Mutating a nanobody against a Clostridiaceae DUF1508 protein

The surface this nanobody covered on its target, a DUF1508 domain-containing protein from Clostridiaceae, was made of two helical stretches, a short strand and nearby loops. It mixed exposed hydrophobic side chains with acidic and basic ones. All structures and binding outcomes here were computed, not measured.

Target sequence: MAFFQVKLNPSGRFYFVFCHQEDFSMVSRSYADRAQLEESIVQLRKFSDLYEIIDRHPPAFYPCFLIHKECSGQVFFQAYGLKGDLIMTSMPFHTLAECQKAIAALKQRAKDSKVQDLT

Starting nanobody: EVQLVESGGGLVQAGESLRLSCAASGSLAGSIRYGWYRQPPGKQREGVAAINSKGITIYAESVKGRFAISKANAKNTVYLQMNSLRPEDTAVYYCKVSRTFSGYWGQGTQVTVSS

Co-folded model of the target and the binder:
């Protein structure tokens, strides 16, 4: 099961989480404007399977998922949208395989995922 | 293994058109993304256009309205129609075929646009 949740943080800004199989590690940047958040969700739903997957900075193509490998061995990704803007940053995963599985879940499931408003 | 061969590059005058082709050999299965990239002289390689298996396209801002990506699934071929060419479009153009975490690059084809 996969879905988006829209929430407010303690400072009153909007953000969303993409949840796949009880994994809530994929968190958006914060937005002052709900309409901008909604555009980012629409962009992920429509275009995420076209996103380039890159493990070297700077990205050669937008939109993309940029994979970061930490010295600790932890791995996370960021999603950059059509205009090169940051959309999401994941929490760290223990392995590259876990990170790749989260990216694959977005690419496969975002188009059909419902949006839950928890604001 | 997938091998890619680009063709259609050359020298043209500003305002003219070129059509690039990229033929893929080998078996293409699953979720396939075709992309065109270019490397201008002295600059890093940059993305130009991409198309997914469902025909949804995206374009770099600098080429929107002038370039069109398309594919012929029966021929395993992706195309880039480049209209209204400018000297700034001068680059080596590469095609790329991607699965989720793997990709194959062509050797590149030179496009030179004179003023």
């Amino acid at each position: 099961m996969a879905f988006f949740q829209v929430k407010l943080n303690p400072s009153g800004r909007f953000y969303f989480v993409f949840c796949h199989q009880e994994d809530f590690s994929m968190v958006s940047r914060s937005y002052a404007d709900r309409a901008q958040l909604e555009e980012s969700i629409v962009q992920l739903r429509k275009f995420s399977d076209l996103y380039e997957i890159i493990d070297r900075h700077p990205p050669a193509f937008y939109p993309c998922f940029l994979i970061h490998k930490e010295c600790s061995g932890q791995v996370f990704f960021q999603a950059y949208g059509l205009k090169g803007d940051l959309i999401m940053t994941s929490m760290p995963f223990h392995t590259l395989a876990e990170c790749q599985k989260a990216i694959a879940a977005l690419k496969q499931r975002a188009k059909d995922s419902k949006v839950q408003d928890l604001t | 293994e997938v091998q890619l061969v680009e063709s259609g590059g050359g020298l043209v005058q500003a305002g003219e058109s070129l059509r690039l082709s990229c033929a893929a050999s080998g078996s293409l299965a699953g979720s396939i993304r075709y992309g065109w990239y270019r490397q201008p002289p002295g600059k890093q390689r940059e993305g130009v256009a991409a198309i997914n298996s469902k025909g949804i396209t995206i374009y770099a801002e600098s080429v929107k309205g002038r370039f069109a990506i398309s594919k012929a699934n029966a021929k395993n071929t992706v195309y880039l129609q480049m209209n209204s060419l400018r000297p700034e479009d001068t680059a080596v153009y590469y095609c790329k075929v991607s699965r989720t975490f793997s990709g194959y690059w062509g050797q590149g084809t030179q496009v030179t646009v004179s003023s």

Numbering is sequential along each chain, not by an antibody scheme. Initially, the binder's CDR1 and CDR2 loops met the target around Leu50, while CDR3 reached toward the target's Gln100. Each step mutated the template, the best design so far.

The first step, Arg33Asn + Phe101Tyr, gave a predicted interface weaker than the template's. In CDR1, Arg33 had formed a salt bridge with target Glu52 and hydrogen-bonded to the backbone of Leu50. The shorter, neutral asparagine lost the bridge and bonded to the Asp49 backbone instead. In CDR3, tyrosine gave up phenylalanine's contacts with target Ile53, Gln100 and Ile103 for Ala104, and the binder shifted.

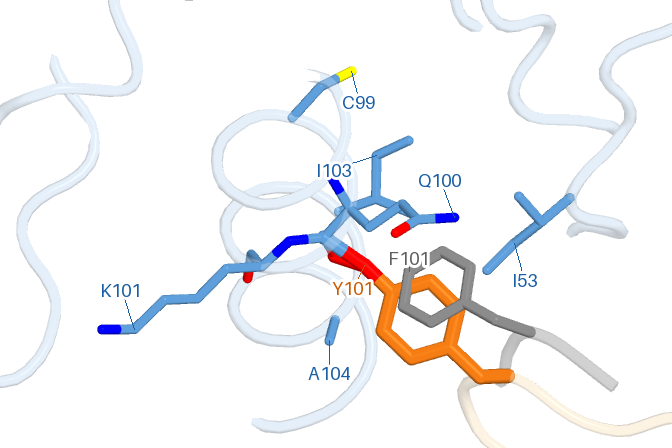
Phe101Tyr near target Ile53, Gln100, Ile103 and Ala104, with the old side chain gray, the new one orange and target residues blue. These views use one predicted model apiece and draw its polar contacts as dashes; the text counts only contacts that most of the models share.

With Arg33Tyr + Thr100Leu, modelled binding moved sharply downward. The variant could not be placed reliably, so its contacts were unknown. Thr100 in CDR3 had only grazed the target, making the lost charge opposite target Glu52 the likelier cause.

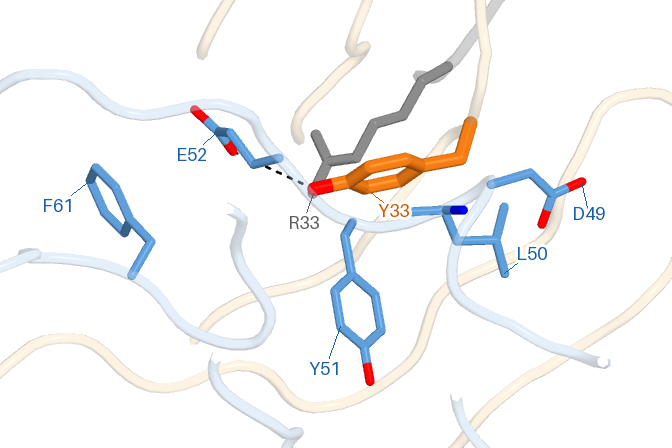
Arg33Tyr near target Asp49, Leu50 and Glu52.

Engineered into the template, Ser98Ile + Phe101Ala was predicted to loosen binding greatly, and no dependable complex emerged. Ser98 had made no lasting contact, whereas alanine probably left bare the target's Ile53 and Ile103, which the phenylalanine ring had covered.

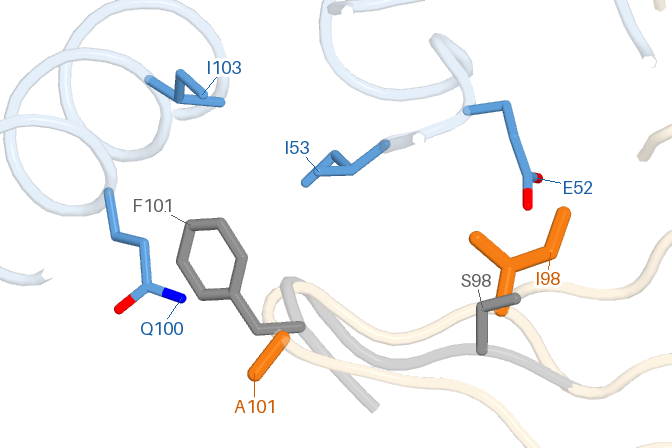
Ser98Ile + Phe101Ala, overlaid on the template's pose, near target Ile53, Gln100 and Ile103.

It seemed that Ile51Asn + Phe101Ile left predicted affinity far lower, with the binder's placement uncertain. Isoleucine kept position 101 hydrophobic, but its branching near the backbone may have fitted poorly. Alternatively, a polar residue at 51, which had only brushed target Leu50, may have unsettled CDR2.

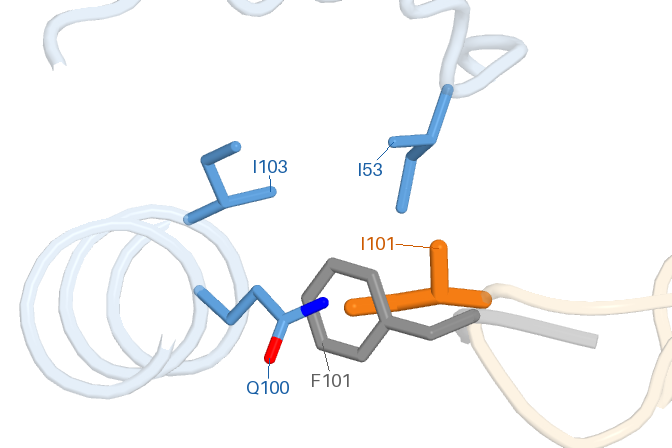
Phe101Ile, overlaid on the template's pose, near target Ile53, Gln100 and Ile103.

The Lys96Tyr + Phe101Ser variant was expected to bind much more weakly than the template. It had no trustworthy pose. Both CDR3 mutations removed something plausibly useful: Lys96's salt bridge to target Glu52, and the ring against target Ile53 and Ile103.

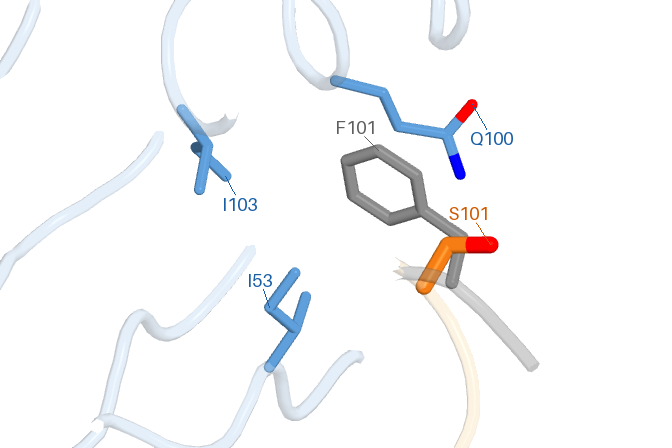
Phe101Ser near target Ile53, Gln100 and Ile103.

For Ala50Leu + Asn52Asp, both in CDR2, the computed interface was poorer than the template's, and its geometry unresolved. Asn52 had hydrogen-bonded to target Asp49, so aspartate probably set like charges together. Leucine may also have crowded the target's Leu50 and Phe61.

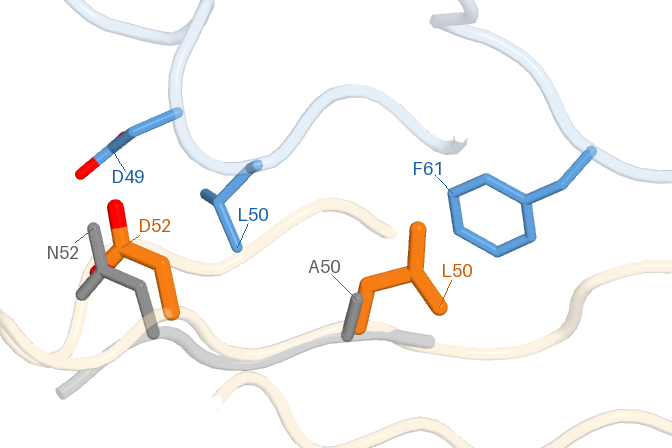
Ala50Leu + Asn52Asp, overlaid on the template's pose, near target Asp49, Leu50 and Phe61.

After Lys54Gly + Phe101Leu, modelled binding moved upward. Lys54 in CDR2 had sat close to target Lys111, and glycine presumably relieved that repulsion. Leu101 rested against target Gln100 and Ala104, leaving Ile53 and Ile103, while binder Thr100 gained a hydrogen bond to target Gln108. Neither mutation could be credited alone, and both passed into the template.

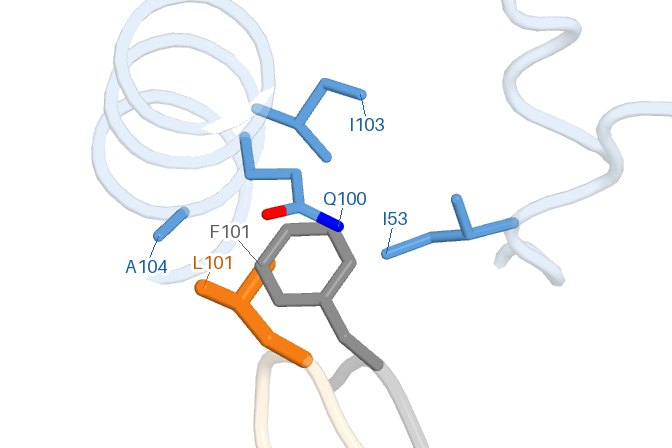
Phe101Leu near target Ile53, Gln100, Ile103 and Ala104.

Introducing Ile51Met + Ile56Tyr in CDR2 tightened predicted binding. Met51 remained marginal to the interface. Tyr56 kept isoleucine's contacts with target Phe47 and Leu50, though not Lys46, and its broad ring may have covered them better. Binder Ile32 also reached target Asp49, and binder Ala50 met Phe61. The gain came despite losing Arg33's salt bridge and Thr100's hydrogen bond, and this variant became the template.

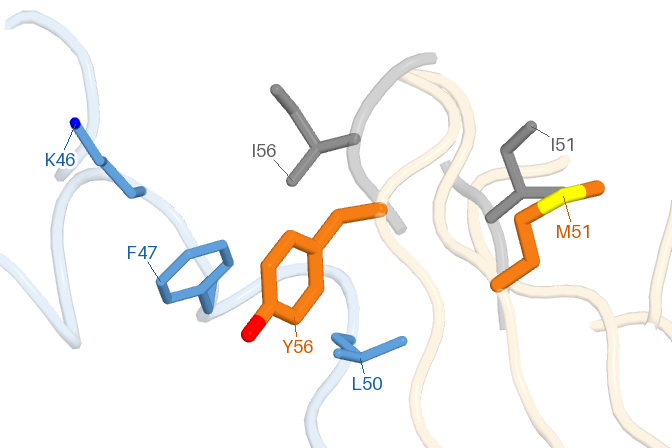
Ile51Met + Ile56Tyr near target Lys46, Phe47 and Leu50.

Tyr56Arg + Ile58Leu appeared to leave computed affinity much lower. Arginine still lay against target Phe47 and Leu50 and added a hydrogen bond to the Lys46 backbone. Leu58, also in CDR2, left target Phe61 for Pro63 and Leu82, and framework Tyr37 lost Phe61 too. Uncovering that ring, or putting charge on a hydrophobic patch, may have outweighed the return of Arg33's salt bridge.

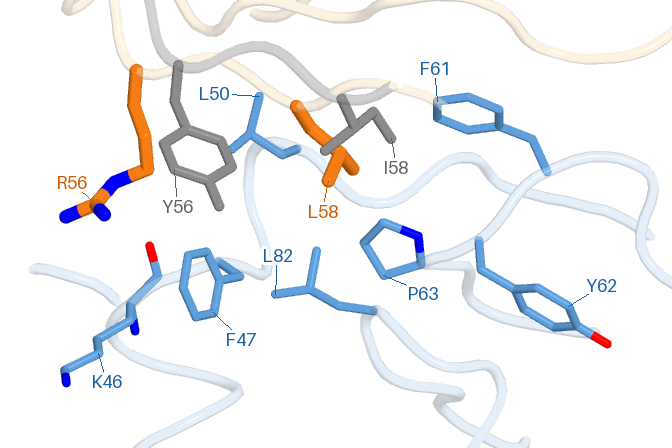
Tyr56Arg + Ile58Leu near target Phe47, Leu50, Phe61, Pro63 and Leu82.

One would expect Asn52Ile + Tyr56Asp to bind far more weakly than the template. No clear binding mode was found. Aspartate was a poor chemical match for the target's Phe47 and Leu50, and isoleucine removed a polar partner for target Asp49.

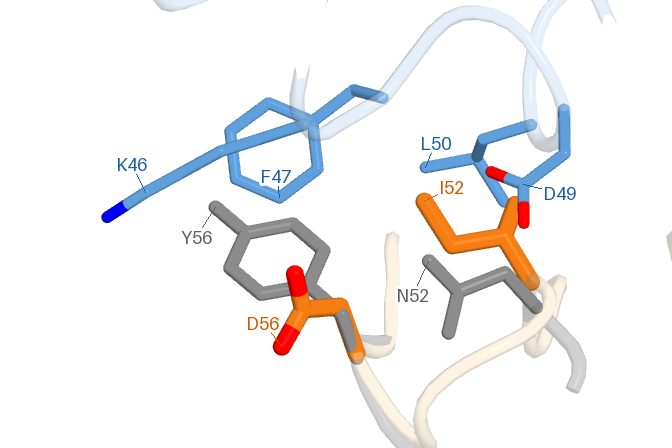
Asn52Ile + Tyr56Asp, overlaid on the template's pose, near target Phe47, Asp49 and Leu50.

The interface predicted for Ile32Tyr + Asn52Ile fell short of the template's. Both positions lost target Asp49: Tyr32 in CDR1 only skimmed Leu50, and Ile52 settled against Phe47 and Leu50. The binder shifted, and framework Gly47 lost its backbone hydrogen bond to target Ala60. The residues flanking Asp49 may therefore have helped hold the orientation.

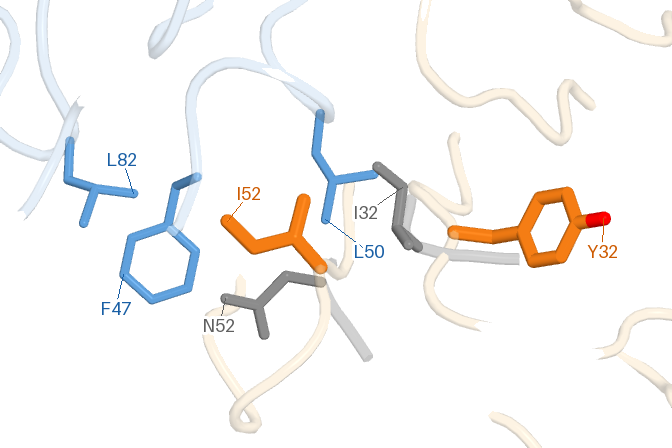
Ile32Tyr + Asn52Ile near target Phe47, Leu50 and Leu82, with the template overlaid on the new pose.

Modelled binding went down with Ile32Asn + Thr100Tyr. Asparagine kept only a faint contact with target Asp49, and tyrosine held the target's Lys107 and Gln108 but lost Ala104. The thinner contact at both sites was a plausible cause, and a restored Arg33 salt bridge did not compensate.

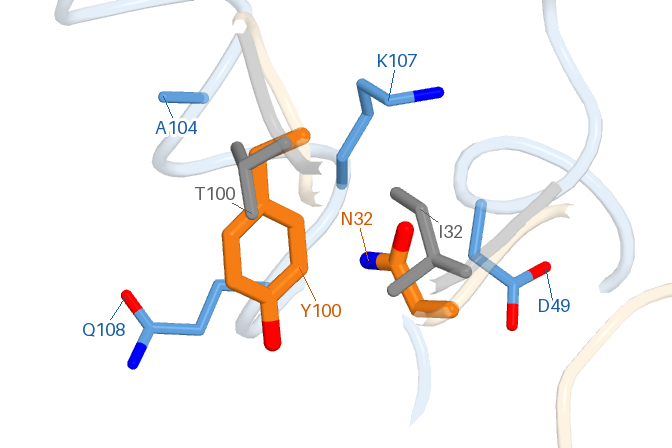
Ile32Asn + Thr100Tyr near target Asp49, Ala104, Lys107 and Gln108.

Built into the template, Tyr56Phe + Ile58Asp loosened predicted binding severely and gave no reliable pose. Phenylalanine merely dropped a hydroxyl, so suspicion fell on aspartate, which would be costly to bury where isoleucine had met target Phe61.

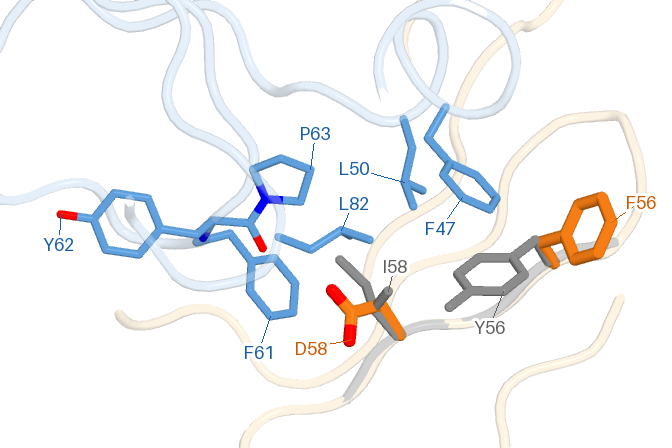
Tyr56Phe + Ile58Asp, overlaid on the template's pose, near target Phe47, Leu50 and Phe61.

Arg33Met + Leu101Tyr seemed to leave modelled affinity far lower, with no well-defined complex. Methionine could not reproduce arginine's hydrogen bond to the target's Leu50 backbone, and tyrosine may have been awkward against target Gln100 and Ala104.

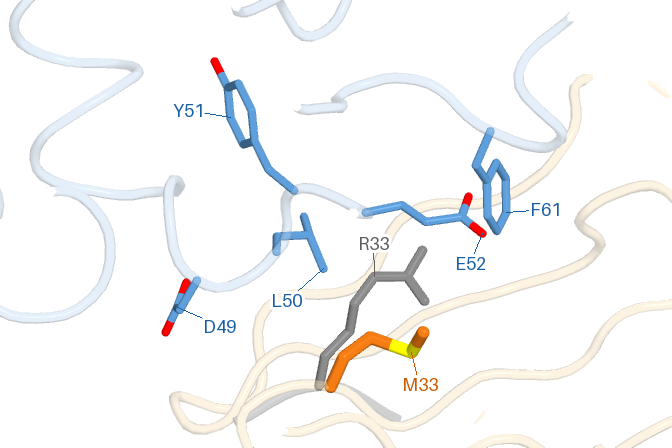
Arg33Met, overlaid on the template's pose, near target Asp49, Leu50 and Glu52.

The Ile32Leu + Arg33Gly variant was expected to bind much less tightly, and its position was undetermined. Leucine was a modest change beside target Asp49. Glycine, however, removed the whole side chain that had engaged target Leu50, and may have made CDR1 more flexible.

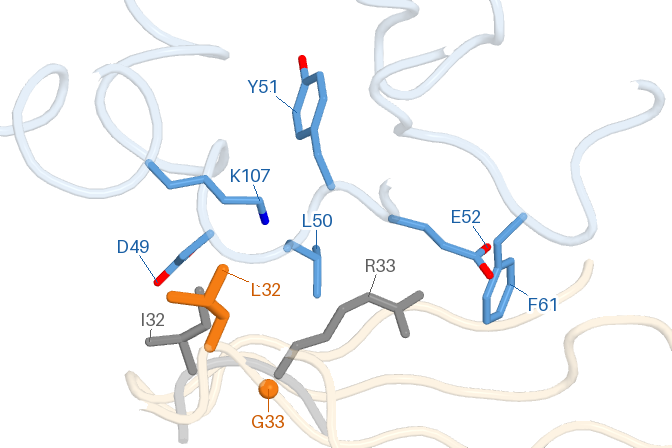
Ile32Leu + Arg33Gly, overlaid on the template's pose, near target Asp49, Leu50 and Glu52.

With Ile58Val + Arg99His, the predicted interface surpassed the template's. Isoleucine had engaged only target Phe61, but the smaller valine met Leu50, Phe61 and Pro63, suggesting a closer fit. His99 in CDR3 just grazed target Lys107, perhaps easing repulsion. Binder Tyr56 reached target Leu82 and Arg33 lay against Glu52, although Lys96's salt bridge and Gly47's backbone hydrogen bond were lost. The pair was carried forward.

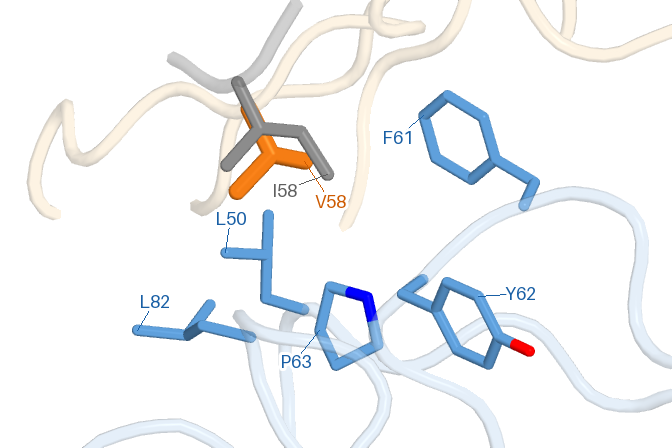
Ile58Val near target Leu50, Phe61, Pro63 and Leu82.

Computed binding dropped steeply after Arg33Trp + Ser53Asn, and no credible pose remained. In this template Arg33 again had both its salt bridge to target Glu52 and its bond to the Leu50 backbone, a combination bulky, neutral tryptophan could not supply. Ser53 in CDR2 had been peripheral.

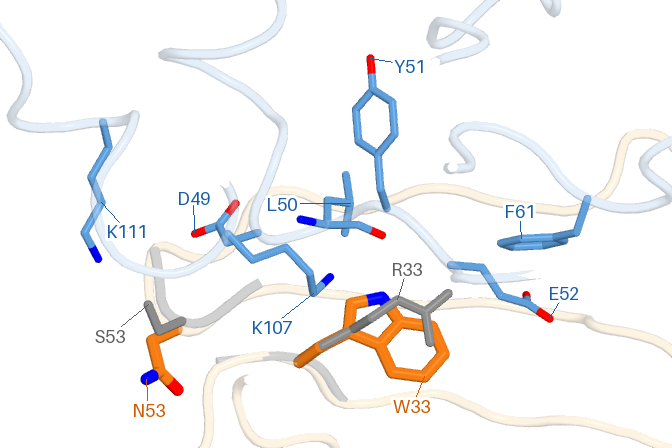
Arg33Trp + Ser53Asn, overlaid on the template's pose, near target Asp49, Leu50, Glu52 and Lys111.

Adding Val58Ala + Thr100Met was predicted to loosen binding greatly. Alanine kept target Leu50 and Phe61 but lost Pro63, while methionine kept Gln108 but lost Ala104. Binder Ile32 and Tyr56 also shed contacts, though others appeared. Alanine may have underfilled its site, but the contacts did not fully explain so large a drop.

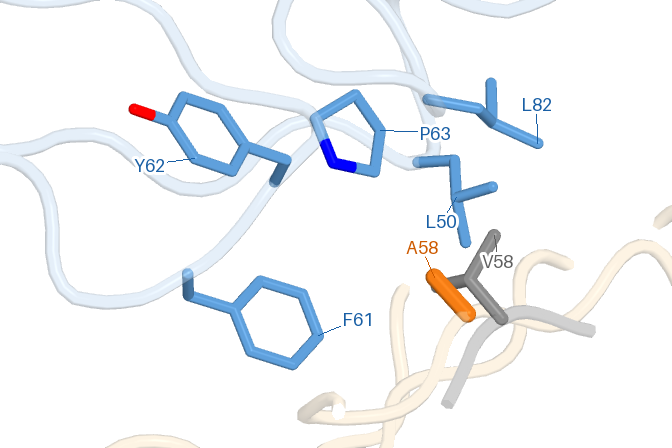
Val58Ala near target Leu50, Phe61 and Pro63.

It appeared that Arg33Tyr + Tyr56Glu left predicted affinity much lower, with the binder's location unresolved. The pair removed the positive charge facing target Glu52 and put a negative one beside the target's Phe47, Leu50 and Leu82. Either could have been damaging.

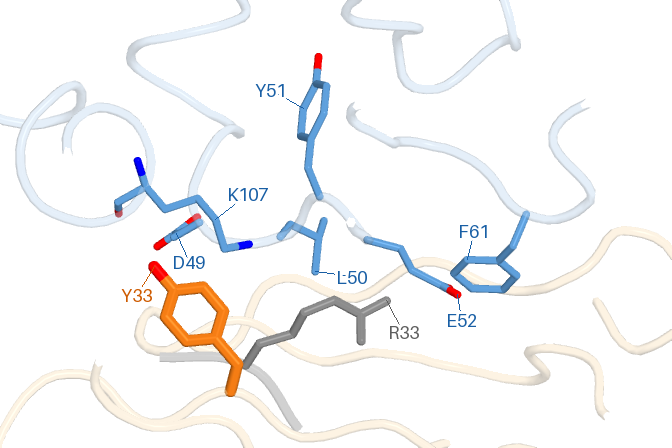
Arg33Tyr, overlaid on the template's pose, near target Asp49, Leu50 and Glu52.

The best design overall carried Ile51Met + Lys54Gly + Ile56Tyr + Ile58Val + Arg99His + Phe101Leu. It was predicted to bind far better than the starting nanobody, although confidence in its interface was only moderate.

Final nanobody: EVQLVESGGGLVQAGESLRLSCAASGSLAGSIRYGWYRQPPGKQREGVAAMNSGGYTVYAESVKGRFAISKANAKNTVYLQMNSLRPEDTAVYYCKVSHTLSGYWGQGTQVTVSS

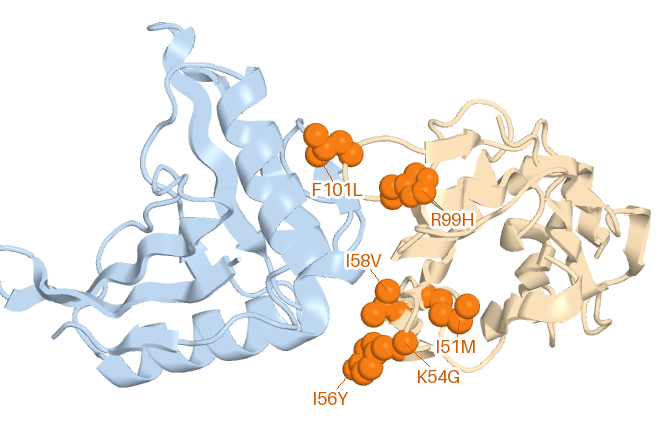
The whole final complex, with the target pale blue, the binder pale orange and side chains that differ from the start as orange spheres.

Because mutations came in pairs, the preferences at single positions remain inferences. The predictions favored hydrophobic cover for the target's Phe47, Leu50, Phe61, Pro63 and Leu82, supplied by tyrosine at binder position 56 and valine at 58. Every variant with a charge at either position fared much worse, as did those with leucine or alanine at 58.

Along the target's acidic edge, they favored Ile32 and Asn52 beside Asp49, and Arg33 reaching the Leu50 backbone and Glu52. Every variant that replaced Arg33 lost ground, yet its salt bridge came and went without tracking the outcome, so its reach and backbone hydrogen bond may matter as much as its charge.

Against the target helix bearing Gln100, Ala104 and Gln108, the predictions favored a compact threonine at binder position 100 and a hydrophobic leucine at 101. They argued against bulkier residues at 100, tiny or polar ones at 101, and like charges facing the target's Asp49 or Lys111.